Reshaping a minibinder against PaaJ

The binder covered a surface made mostly of loops on the phenylacetate-CoA oxygenase subunit PaaJ from Actinomycetota, where exposed backbone lay among aromatic and aliphatic side chains. All structures and binding outcomes here were computed rather than measured.

Target sequence: MLTRDSRRRLSLSADAFTVGEIREAVSTVTDPEIPVLSISDLGILRGVTVEDGEARVVITPTYSGCPAMSEIRSAIEAKLDELGVPGRVETRLSPAWTTDDMTPEAHRLLSKVGIAPPDNAVTCPLCGDEQSRMASFFGATACQALMVCVSCGEPFNHFKALRGALGQ

Starting sequence of the 75-residue binder: GSEMDRDASRLLEIYEQEPSKETAEEAERILLKYVDKFDFYKLFVSKLKEKGITSPKKIHKAYNKLINAIDKFNQ

Modelled complex:
Amino acid sequence: MLTRDSRRRLSLSADAFTVGEIREAVSTVTDPEIPVLSISDLGILRGVTVEDGEARVVITPTYSGCPAMSEIRSAIEAKLDELGVPGRVETRLSPAWTTDDMTPEAHRLLSKVGIAPPDNAVTCPLCGDEQSRMASFFGATACQALMVCVSCGEPFNHFKALRGALGQ
Amino acid sequence: GSEMDRDASRLLEIYEQEPSKETAEEAERILLKYVDKFDFYKLFVSKLKEKGITSPKKIHKAYNKLINAIDKFNQ
Repeated sequence: MLTRDSRRRLSLSADAFTVGEIREAVSTVTDPEIPVLSISDLGILRGVTVEDGEARVVITPTYSGCPAMSEIRSAIEAKLDELGVPGRVETRLSPAWTTDDMTPEAHRLLSKVGIAPPDNAVTCPLCGDEQSRMASFFGATACQALMVCVSCGEPFNHFKALRGALGQ
Repeated sequence: GSEMDRDASRLLEIYEQEPSKETAEEAERILLKYVDKFDFYKLFVSKLKEKGITSPKKIHKAYNKLINAIDKFNQ
């Protein structure tokens, strides 16, 4: 007679799903601070692997101190639970996340919700002018700055550009 | 000061030194300890400003110096 523990461990193995299927499921998780953006759009999702019957999901913060990281971790854990997949979420700081890790779709979605994306120019989402000043280094989130358009005077958030060690 | 304040000051000291495996590992531990704590990042930025590192570009480069040291010594 097979033991309960043996059969339950086998029946709950991540091997019931491909790595691609698990990755697809966790890719639907969004940033709770900017819900139009998935963790894939942000470039936060670094990898999904299966080791010893468990999924291992690796994420990276956009900045240290991002409050969304614990919520994103919890959302990924919930997604794995919905699939019945045992696994864990790891946060790694290396390699460094940069705004170049964001997809072009992420830039479009930011613009759609009135956040100036981390493009070469900071474009006012209200009037289109490219002259603005930084009113605060921290905007709605740690990753954003509060800007004021020189032309129209309206405040707006800008997702700050973060380049690698040689970043410009 | 508080533990958060001491950790932010220590991170600043590490930033000011030549990177080593030991200081990179310590910086990584501190950064992961506060990975979801906005107040820590604000505090570290304020300590950089007290040292004359005030522009957003320079603050970003200071943070990246720490991350790049971690990258280097993680392999």

Helix 2 of the binder lay against target L93, the following loop met target G65 and C66, and helix 3 covered target F137 and F138. Helix 4 stretched from target F137 to S94. Each mutant was made from the running best, initially this design.

The first mutant, Y41F with D71I, was predicted to underperform the running best by a wide margin. Binder Y41 in helix 3 had rested against target Y63, S64 and F138, while binder D71 in helix 4 had hydrogen-bonded to the backbone of target A96. An isoleucine side chain cannot make that bond, but no reliable complex emerged, and neither replacement could be blamed alone.

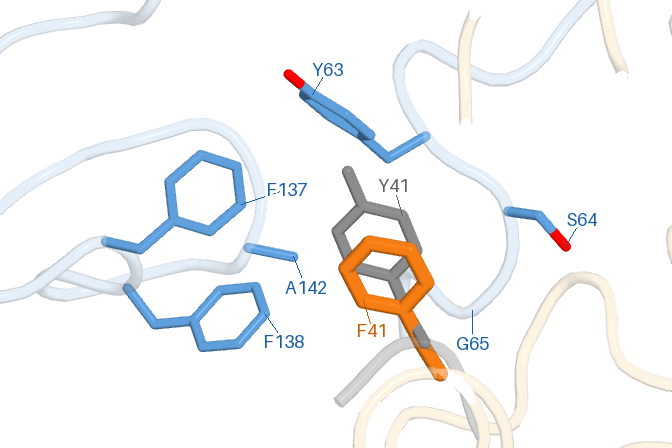
Y41F, with the old side chain gray, the new one orange, and target residues including Y63, S64 and F138 blue. Dashes in these pictures mark polar contacts in a single prediction; the text goes by what most predictions agree on, which may be fewer bonds.

The mutant combining L32K, K37H and D71V was modelled to bind far less tightly. Binder L32 had contacted target T91 and L93, whereas binder loop residue K37 only grazed target G65. The mutant could not be placed with confidence. Putting charge at a hydrophobic contact and removing the polar side chain at 71 were both plausible costs.

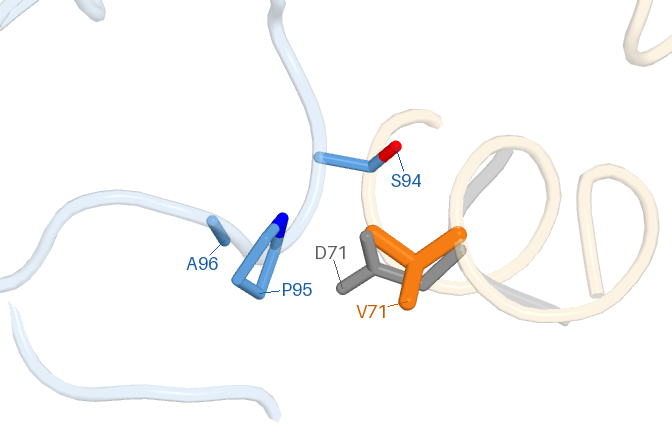
D71V laid onto the earlier design's pose, beside target S94, P95 and A96.

All told, H60W in helix 4 was expected to bind about as strongly as the running best. Histidine had touched target L162 and hydrogen-bonded to the backbone of R163. Tryptophan kept target L162 and bonded to the backbone of A161 instead, while binder I59 lost target F137. Gains and losses apparently cancelled, and histidine stayed.

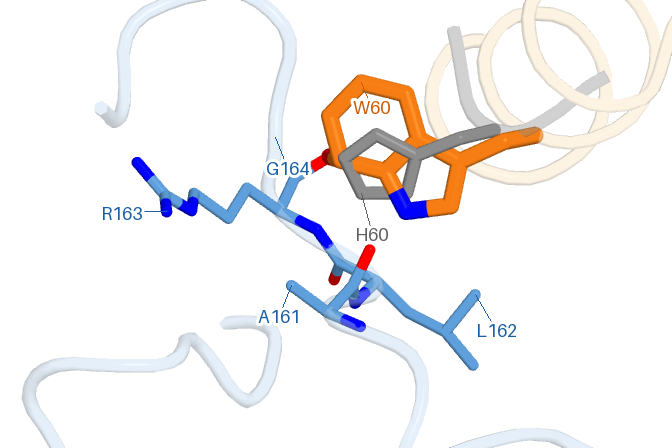
H60W beside target A161, L162, R163 and G164.

Y41F with K49Q, both in helix 3, was predicted to enhance affinity. Without its hydroxyl, the ring at 41 kept target Y63 and F138 and exchanged S64 for F137, an aromatic setting that may suit phenylalanine. Binder position 49 made no lasting contact before or after, although a contribution from it could not be excluded. Both replacements were carried forward.

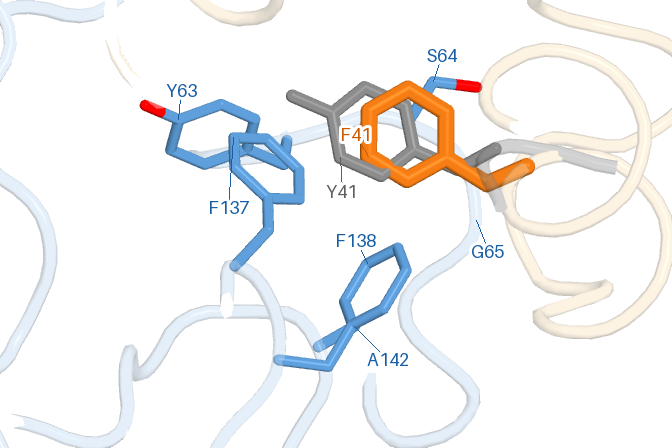
Y41F among target Y63, S64, F137 and F138.

With V35M in the binder's loop, the computed grip on the target loosened. Methionine preserved the backbone hydrogen bonds to target G65 and C66 but lay against T91 instead of P61. Binder L32 lost target T91, and binder L31 lost its bond to target S64, suggesting that the longer side chain disturbed its neighbours.

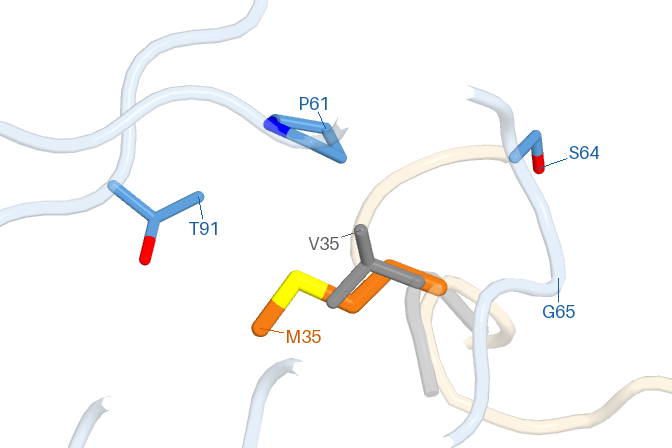
V35M near target P61, S64, G65 and T91.

H60W, now tried alongside F41 and Q49, gave a better predicted binder than the running best and was kept. Here histidine had touched target F137 and K160, whereas tryptophan reached Y63, F137 and L162. Its broad ring probably bridged these hydrophobic side chains more effectively. The same replacement had thus found different partners, and a different outcome, in a different background.

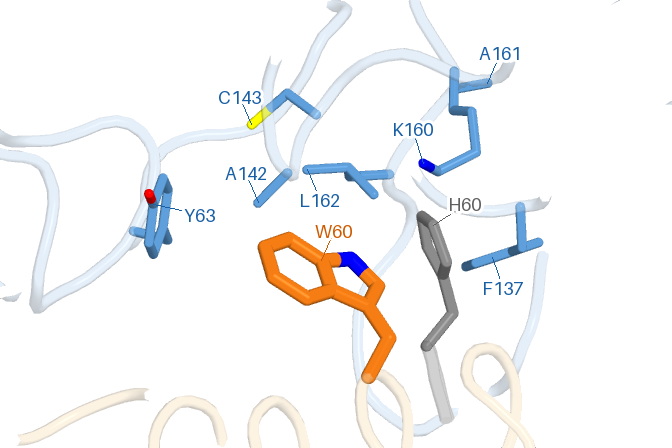
H60W among target Y63, F137, K160 and L162.

The mutant carrying L32F, F41N and K65R fell far behind the running best in the predictions, and no trustworthy arrangement was found. Binder L32 had fitted against target T91 and L93, and binder F41 against target Y63, while K65 in helix 4 had no stable partner. Extra bulk at 32 or the loss of the ring at 41 could have been responsible.

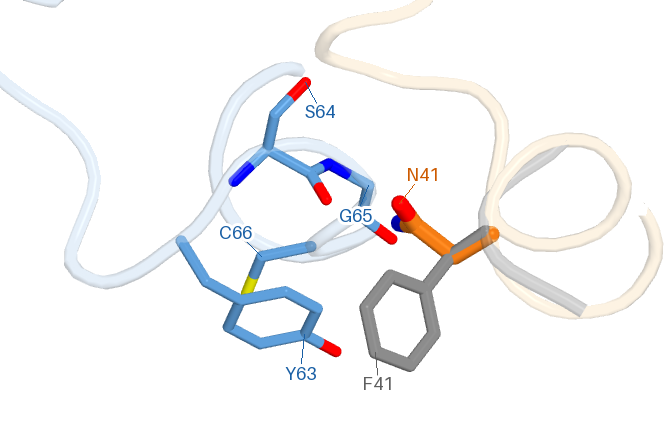
F41N laid onto the earlier design's pose, near target Y63, S64, G65 and C66.

L31Q with K61H was computed to bind much less tightly. Glutamine at 31 in helix 2 retained leucine's contacts with target S64 and L93, and position 61 in helix 4 lost only a glancing touch on target A165. The contacts did not explain so large a drop, though partly burying a polar amide may have been costly.

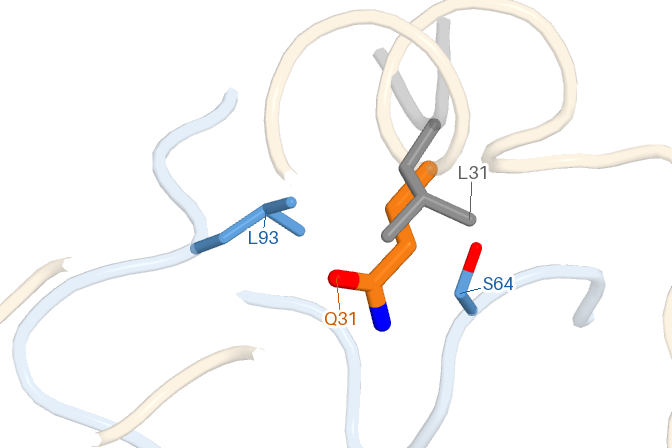
L31Q beside target S64 and L93.

Overall, I70Y in helix 4 was predicted to bind far more weakly. Isoleucine had only brushed target L93 and S94. Tyrosine settled against S94, but binder D71 lost its packing against target A96, as did binder N74 against target S94. The larger ring seemed to gain its contact at their expense.

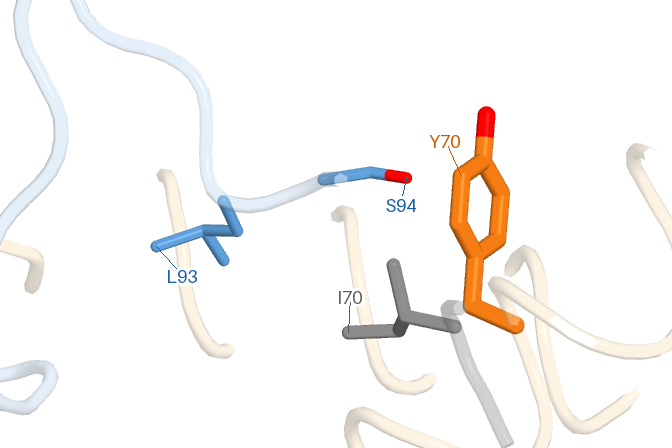
I70Y beside target L93 and S94.

F38S, K57Q and K58E together were expected to raise affinity, and all were carried forward. Serine at 38 in helix 3 gave up phenylalanine's contact with target P67 but kept the backbone hydrogen bond to G65. Positions 57 and 58 in helix 4 had no persistent contacts either way, while binder N64 gained target R163. Removing two lysines might have eased repulsion from target K160 and R163, but no replacement was tested separately.

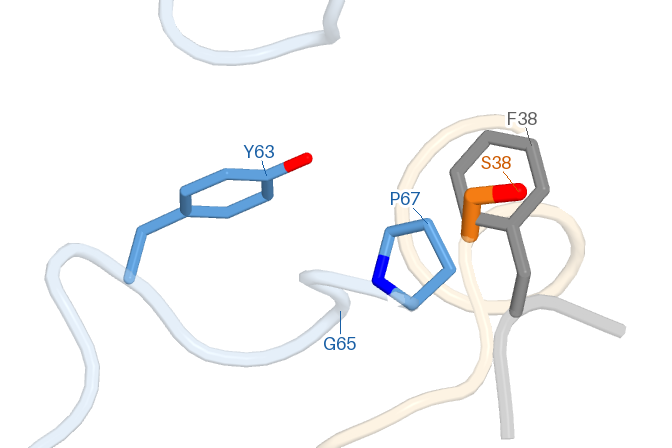
F38S near target Y63, G65 and P67.

The modelled grip of the L31Y mutant loosened sharply. Tyrosine still touched target L93 and hydrogen-bonded to S64, but its packing moved from S64 to target Y63, and binder N64 lost target R163. These modest changes hardly accounted for the outcome. Together with the glutamine mutant, it suggested a site suited to leucine's size and nonpolar character.

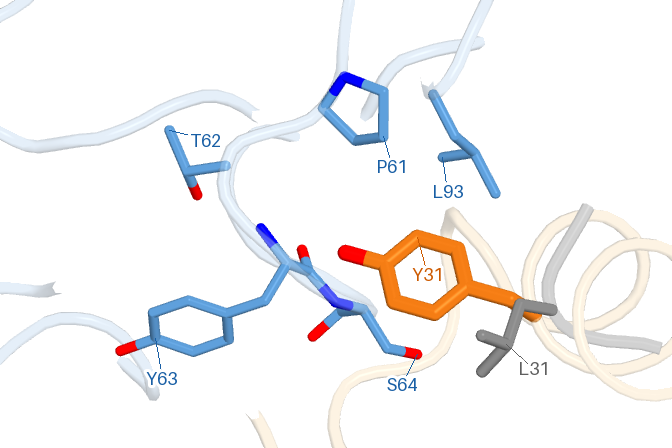
L31Y among target P61, Y63, S64 and L93.

L32E with I70Y made a far worse predicted binder. Glutamate at 32 kept target L93 but lost T91, and tyrosine at 70 merely skimmed target S94. The binder shifted, and its L31 came away from target S64 and L93. A carboxylate probably sat poorly against leucine, although I70Y had already been damaging alone.

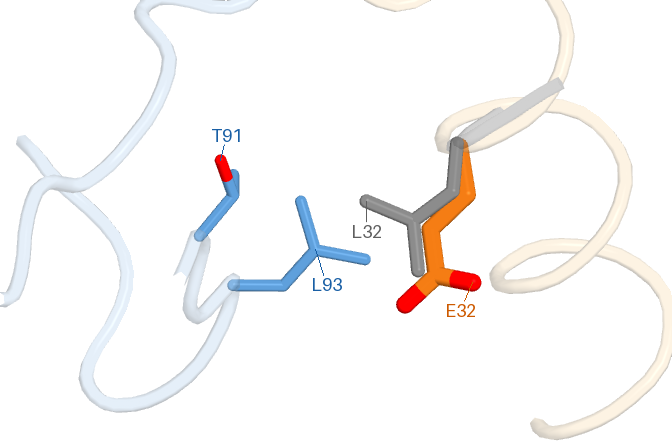
L32E beside target T91 and L93.

The mutant with L31F, I59R and I70Y was predicted to underperform the running best severely, and its placement was uncertain. Binder L31 had contacted target S64 and L93, and binder I59 in helix 4 had leaned on target F137. Bulk at 31, charge at 59 and the previously unfavorable tyrosine at 70 could each have contributed.

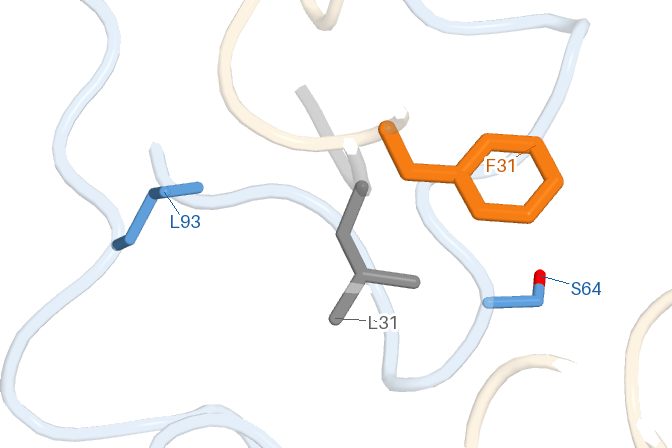
L31F laid onto the earlier design's pose, beside target S64 and L93.

I59V was modelled to bind less tightly than the running best. Valine, one carbon smaller than isoleucine, still reached target F137, while binder N64 lost target R163. The shorter side chain may have filled the space against the aromatic ring less completely.

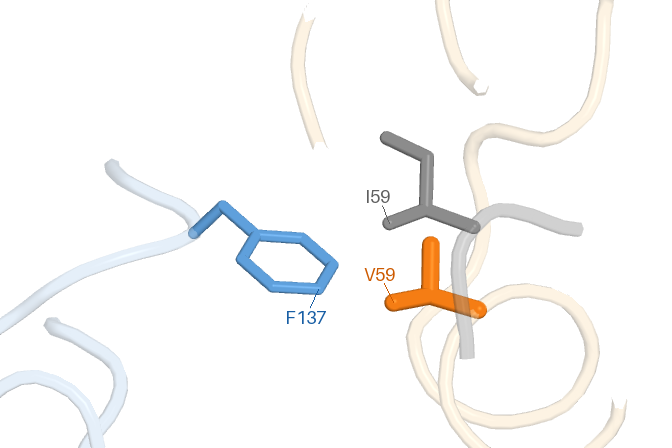
I59V beside target F137.

On balance, A62V in helix 4 was predicted to bind more strongly and was kept. Neither residue at 62 had a steady partner on the target, yet the binder moved. Its D36 gained packing against target A68 and M69 and a hydrogen bond to the M69 backbone, while its L31 and V35 lost bonds to target S64 and G65, respectively. Valine may have acted indirectly, by altering packing within the binder.

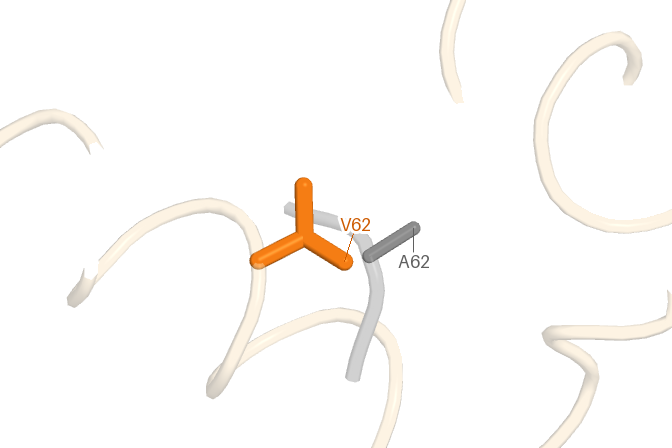
A62V, with no target residue close enough to be drawn.

Q49A with P56A was predicted to leave affinity about unchanged and was not adopted. Alanine at binder position 49 lost only a faint contact with target F137, and alanine at 56 in helix 4 met target F137 and K160 as proline had. Neither original side chain appeared essential.

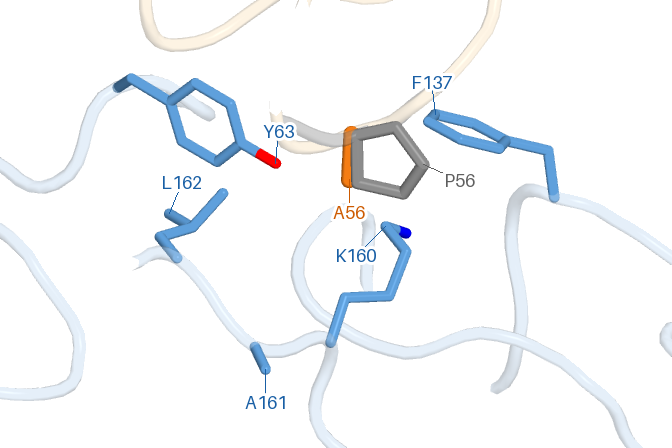
P56A near target F137, K160 and L162.

The best design overall was therefore the one obtained with A62V, carrying F38S, Y41F, K49Q, K57Q, K58E, H60W and A62V. It was predicted to bind far better than the start, through a confidently modelled interface.

Final sequence: GSEMDRDASRLLEIYEQEPSKETAEEAERILLKYVDKSDFFKLFVSKLQEKGITSPQEIWKVYNKLINAIDKFNQ

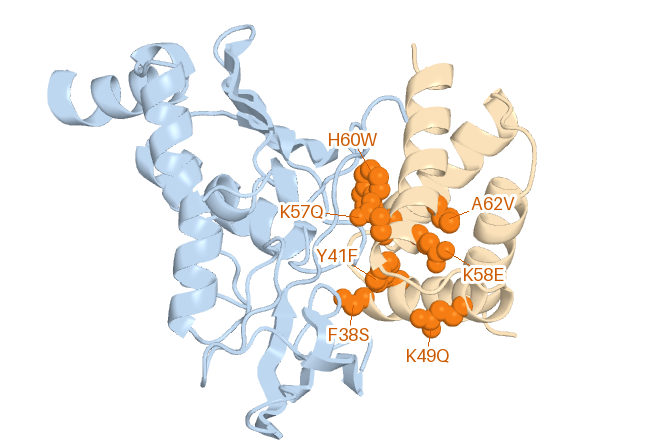
The whole final complex, with the target pale blue, the binder pale orange and side chains that differ from the start as orange spheres.

For this target, the predictions favored well-fitted hydrophobic side chains. Binder leucines 31 and 32 covered target L93, binder V35 met target P61 and M69, and binder I67 lay along target L93 to A96. Binder F41, V45 and I59 covered the aromatic patch around target F137 and F138. Tryptophan suited binder position 60, where it finally touched target Y63, A96, T98 and L162 and hydrogen-bonded to the W97 backbone.

Around these contacts, the models favored polar residues. Binder D36 bonded to target M69 and S70, binder S38 to target S64, binder Q57 to target R163, and binder D71 to target S94. Valine was preferred at binder position 62, away from direct contact.

The predictions argued against tyrosine at binder positions 31 and 70, methionine at 35 and valine at 59. Less certainly, because these replacements came only in combinations, they also discouraged glutamine or phenylalanine at 31, charge or extra bulk at 32, losing the ring at 41, arginine at 59 and a hydrophobic side chain at 71.